Variants of a minibinder against Rv0028

The target was the uncharacterized protein Rv0028 from Mycobacterium tuberculosis.

Target sequence: TDANPAFDTVHPSGHILVRSCRGGYMHSVSLSEAAMETDAETLAEAILLTADVSCLKALLEVRNEIVAAGHTPSAQVPTTDDLNVAIEKLLAHQLRRRNR

Starting binder sequence: EEELRRALPGLTNPEVIEEQAKRDIRVLLKVIRKLAKRSTIEALRKMAKLMRDDIKRRFPVPPEVIEDFEEKAEEIIEEAEAAQQ

All structures and binding effects described here were predicted by computation, not measured.

In the L11M/L28M/D54M variant, the predicted interaction with the target was greatly weakened relative to the starting design, which served as the baseline. Binder residue 11 moved from target V77 to Q76, and M28 only grazed target M26, against which L28 had packed. Binder M54 still met target L48, but the salt bridge from binder R57 to target D52 disappeared. Flexible methionines may have filled the leucine sites less snugly, although no single mutation could be blamed. The baseline stayed unchanged.

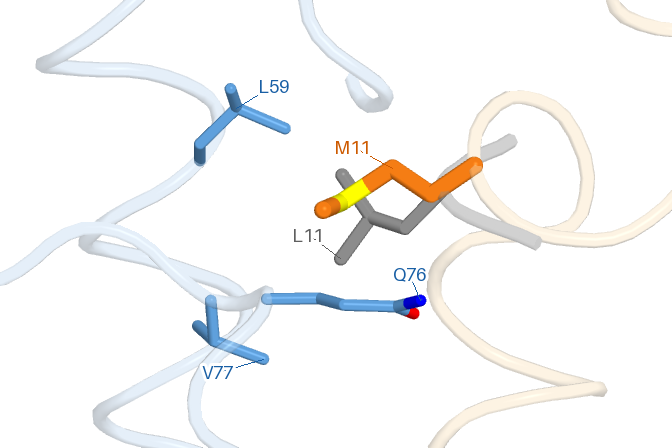
Binder mutation L11M beside target L59, Q76 and V77, with the old side chain gray, the new one orange and target residues blue. Throughout, dashed lines are the polar contacts of just the one model drawn; the text counts only contacts that most of the models share.

A7V/T12Y/D24W/M47I likely made the design a looser binder than the baseline. In the binder's second helix, W24 reached target L48 and A51 but gave up the hydrogen bond that D24 had made to the backbone of target M26. In the third helix, I47 gained target E41 and lost the hydrophobic L43. The binder also shifted on the target, so the cost may have been spread across the interface. These mutations were dropped.

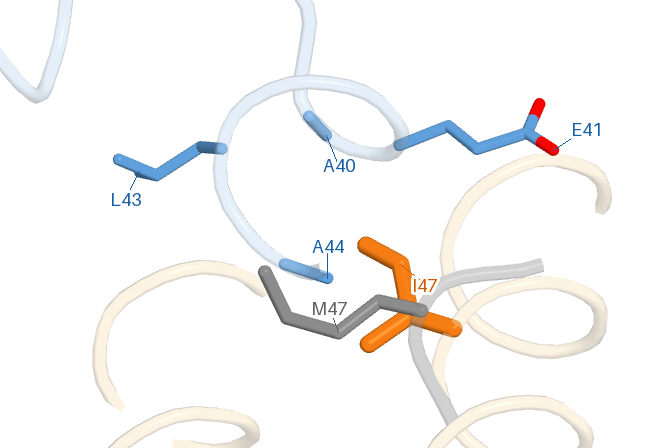
Binder mutation M47I with target A40, E41, L43 and A44.

The L11Y/T12Y/M47Y/D54Y variant was no different from the baseline in predicted binding. In a shifted pose, the binder's loop residue 11 left target V77 for G23, L59 and V62, while binder Y12 found no lasting partner. Binder Y47 covered target A40, L43 and A44 as methionine had, and binder Y54 added target A51 to the existing contact with L48. The surface apparently had room for these rings, but the set brought no net benefit and was not kept.

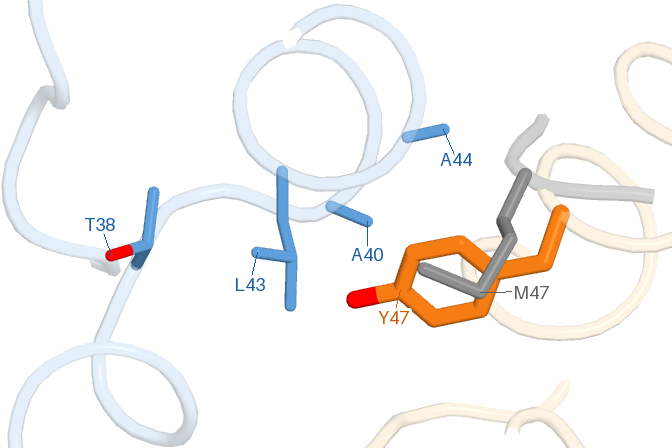
Binder mutation M47Y with target T38, A40, L43 and A44.

In comparison to the baseline, the binder carrying E3L/A7L/M51F/D54Y showed a gain in predicted affinity. In its first helix, E3 had only brushed target R22, whereas L3 lay against target I66 and H71, and L7 put a larger side chain on target V62. In its third helix, residues 51 and 54 both kept target L48, with F51 extending to target A44 and Y54 to target M26. Binder R58 also gained a hydrogen bond to the backbone of target G24. Fuller burial of two largely hydrophobic patches was a plausible cause, though the individual contributions could not be separated. This variant became the baseline.

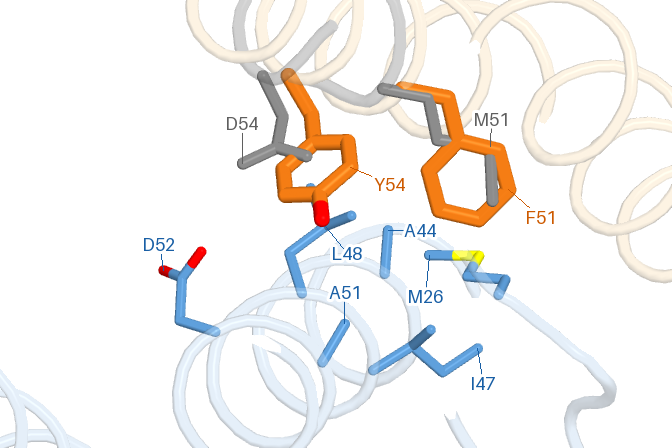
Binder mutations D54Y and M51F with target M26, A44, I47, L48, A51 and D52.

In the R23V/M47Y/Y54L variant, the modelled interaction was preserved. Binder V23 rested on target Y25 as arginine had, while binder Y47 lost target A44 and binder L54 kept target L48 but not M26. The pose changed, and binder L4 replaced L3 against target I66, while binder Q20 formed a hydrogen bond to the backbone of target G24. Gains and losses may have cancelled, and the baseline was retained.

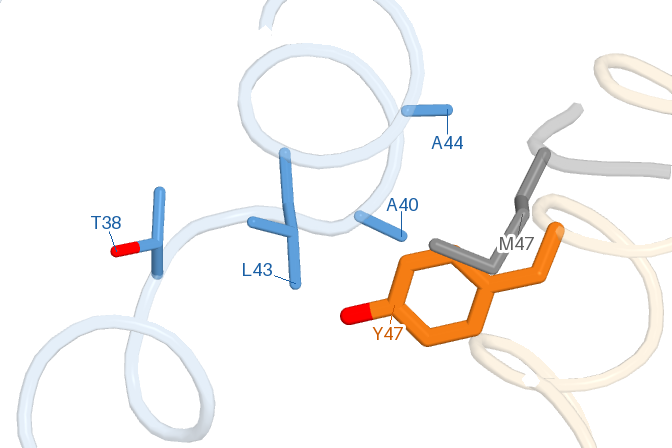
Binder mutation M47Y beside target T38, A40, L43 and A44.

E1N/R58K was predicted to make the design a tighter binder than the baseline. Neither glutamate nor asparagine at the binder's N-terminus held a stable contact with the target. In the third helix, K58 kept arginine's hydrogen bond to the backbone of target G24 and lost its contact with target C55. The contacts therefore did not explain the improvement. Both mutations were carried forward.

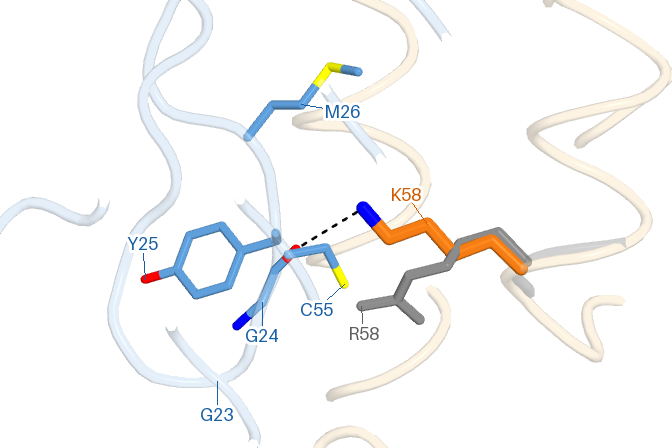
Binder mutation R58K with target G23, G24, Y25, M26 and C55.

The L3Y/L4S/K46M/Y54I variant was computed to be a weaker binder than the baseline. The first helix gained contacts, with Y3 reaching target A69 and S4 hydrogen bonding to the backbone of target S74. In the third helix, however, neutral M46 could not replace lysine's salt bridge to target E41, and I54 no longer reached target M26. Binder M47 also lost target A40. Since an earlier variant had tolerated losing the same contact with target M26, the missing charge pair was a reasonable but unproven suspect. The set was discarded.

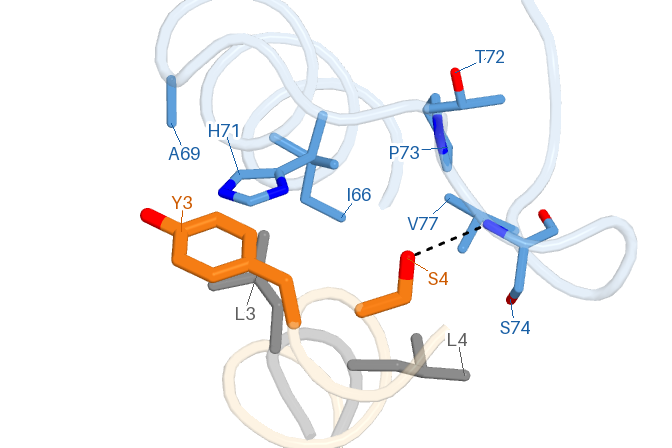
Binder mutations L3Y and L4S with target I66, A69, H71, T72, P73, S74 and V77.

Compared with the baseline, the binder carrying L4S/L7Y/L35M showed essentially no change in expected affinity. Binder S4, like the leucine before it, only skimmed the target. Binder Y7 spread from target V62 onto I66, and M35, in the binder's second helix, added target A40 to M36 and L43. Meanwhile binder L3 lost target I66 and binder K34 lost target M36, suggesting that packing had merely been redistributed. None of these mutations was adopted.

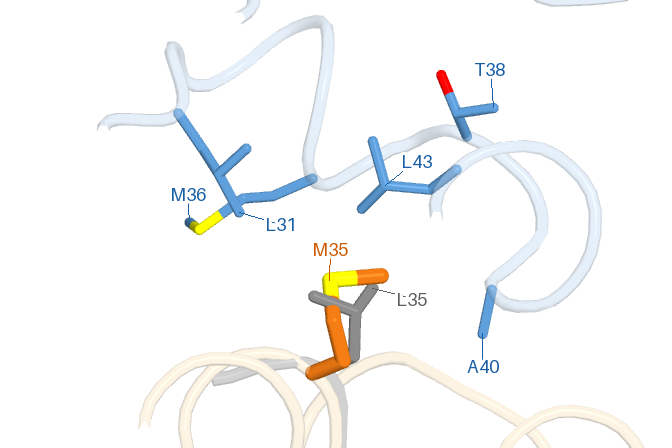
Binder mutation L35M with target L31, M36, T38, A40 and L43.

In the D24T/Y54H variant, predicted binding was maintained. Binder T24 still touched target M26 but lacked aspartate's hydrogen bond to its backbone. The smaller ring of binder H54 stayed on target L48 and let go of M26. Neither lost interaction appeared essential in this setting, and the baseline stood.

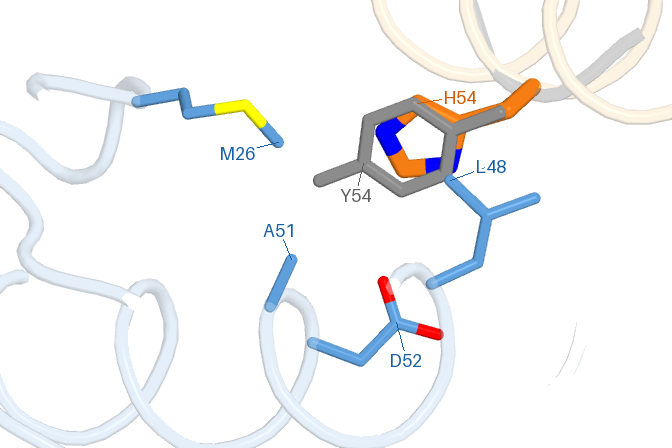
Binder mutation Y54H with target M26, L48, A51 and D52.

Q20V/F51H made the design a slightly looser binder than the baseline in the predictions. Binder V20 lay on target Y25 as glutamine had, while binder H51 kept target L48 but lost A44. A smaller, more polar ring may have suited this nonpolar helix face less well than phenylalanine. Contacts also changed farther away, where binder L4 displaced L3 from target I66 and H71, so the cause remained uncertain. The pair was set aside.

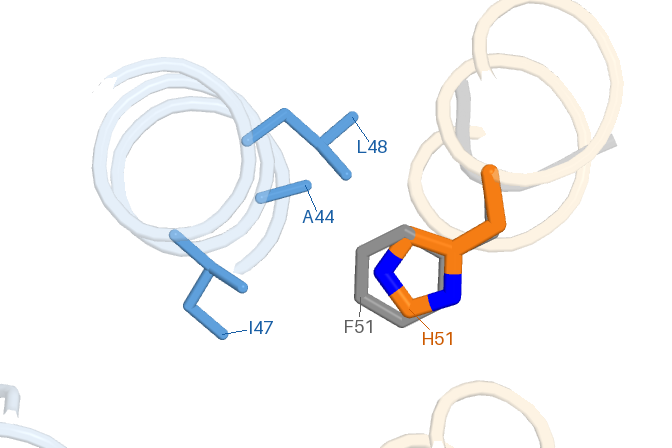
Binder mutation F51H with target A44, I47 and L48.

The R38A/L50Y variant was about equal to the baseline in computed binding. Shortening the binder's loop residue 38 removed its salt bridge with target E33 and its packing against M36, although its backbone now hydrogen bonded to target R98. Binder Y50 kept leucine's contact with target A44 and added packing and hydrogen bonds with target E41 and E45, since tyrosine offers both a ring and a hydroxyl. One polar attachment may have compensated for the other. The baseline did not change.

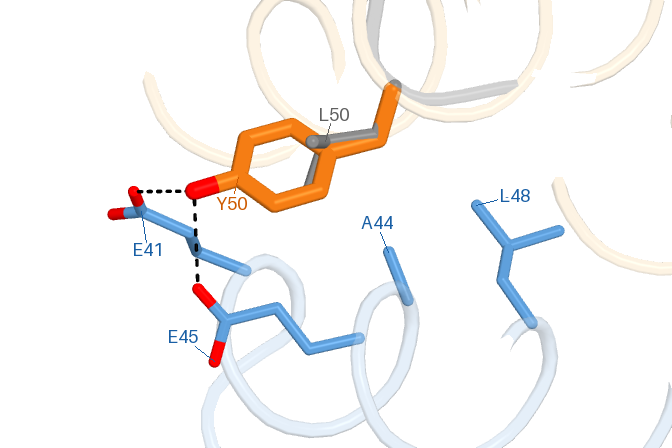
Binder mutation L50Y with target E41, A44, E45 and L48.

Relative to the baseline, the binder carrying I17Q/R23Q showed no appreciable change in predicted affinity. Binder residue 17 had no persistent target contact in either form. Binder Q23 remained against target Y25 and added a hydrogen bond to the backbone of target M26, while binder K34 lost target M36. A new hydrogen bond often replaces one to water, which may be why it brought little here. This variant was not taken forward.

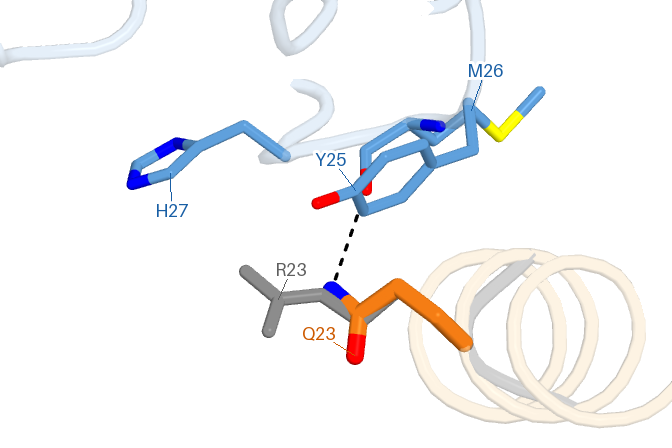
Binder mutation R23Q with target Y25, M26 and H27.

In the Q20Y/D24W/K46R/R57K variant, the interaction was predicted to be preserved. Binder Y20 extended from target Y25 to G24, and binder W24 exchanged the hydrogen bond to target M26 for contact with target A51. Binder R46 conserved the positive charge and the salt bridge to target E41, whereas binder K57 did not hold arginine's bridge to target D52. Added aromatic packing may have offset the losses. The baseline was again retained.

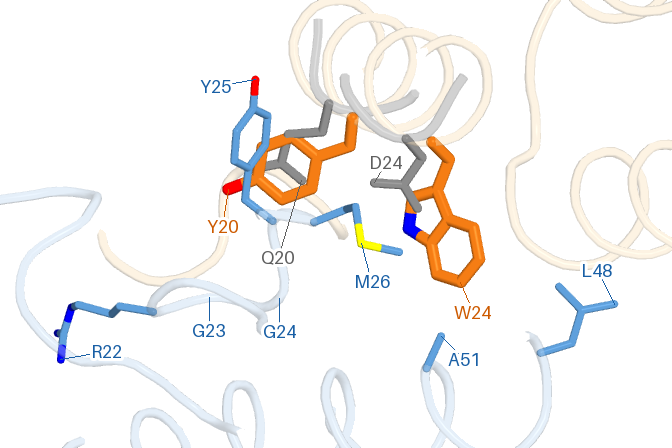
Binder mutations Q20Y and D24W with target R22, G23, G24, Y25, M26, L48 and A51.

L4E/R23Q/A43G was predicted to make the design a slightly tighter binder than the baseline. Binder L4 had hardly engaged the target, but E4 packed against target I66, S74 and V77 and hydrogen bonded to both the backbone and side chain of S74. Binder Q23 again bonded to the backbone of target M26, and G43 gave up most of alanine's contact with target A40. Because R23Q had earlier appeared in a neutral variant, a carboxylate accepting hydrogen bonds from the target loop was an appealing explanation, though L4E was never tested alone. All three mutations were kept.

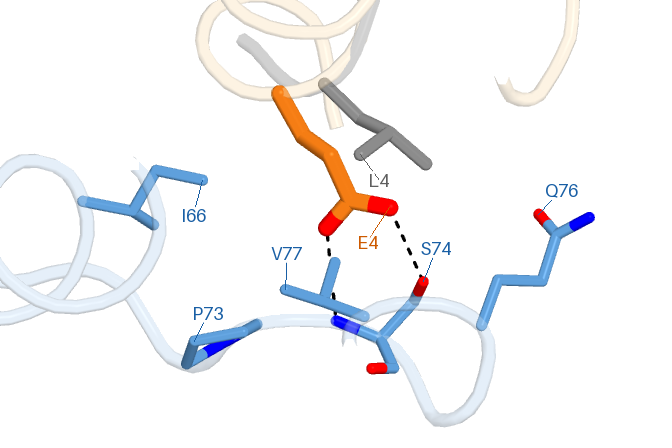
Binder mutation L4E with target I66, P73, S74, Q76 and V77.

This last variant was the best overall. It carried E1N/E3L/L4E/A7L/R23Q/A43G/M51F/D54Y/R58K, ranked far above the start in predicted binding, and had a confidently modelled interface.

Final binder sequence: NELERRLLPGLTNPEVIEEQAKQDIRVLLKVIRKLAKRSTIEGLRKMAKLFRDYIKRKFPVPPEVIEDFEEKAEEIIEEAEAAQQ

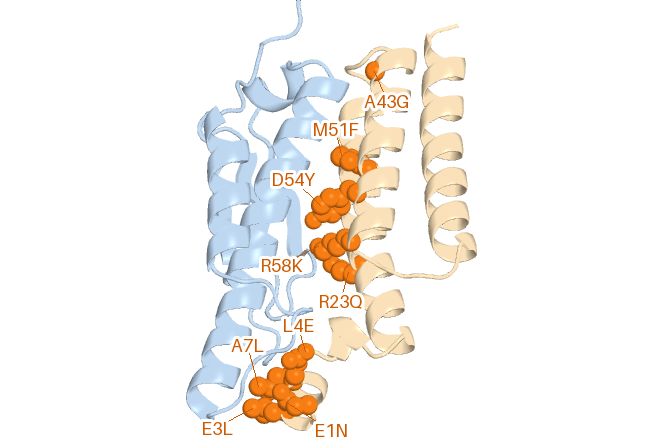
The whole final complex, with the target pale blue, the binder pale orange and side chains that differ from the start as orange spheres.

Overall, the predictions favored broad hydrophobic coverage of the target. Binder leucines 3, 7, 8 and 11 covered the patch around target V62, I66 and V77. Binder V27, L28, V31 and L35 ran from target M26 and V29 across to M36 and L43. Binder M47, L50, F51 and Y54 lined the target helix from A40 to L48, with a nonpolar ring apparently preferred at 51 and more latitude at 54.

Around this core, the favored design offered hydrogen-bonding side chains to the target's loops: binder E4 to target S74, binder Q23 and D24 to the backbone of target M26, and binder K58 to that of target G24. Positive side chains at binder positions 38, 46 and 57 met target E33, E41 and D52, although the bridges from 38 and 57 could be traded for other contacts. The changes to avoid, each seen only alongside others, were methionines together at binder positions 11, 28 and 54, isoleucine at 47, loss of the positive charge at 46 and, more mildly, histidine at 51. Extra bulk or an extra hydrogen bond was often not enough to improve predicted binding.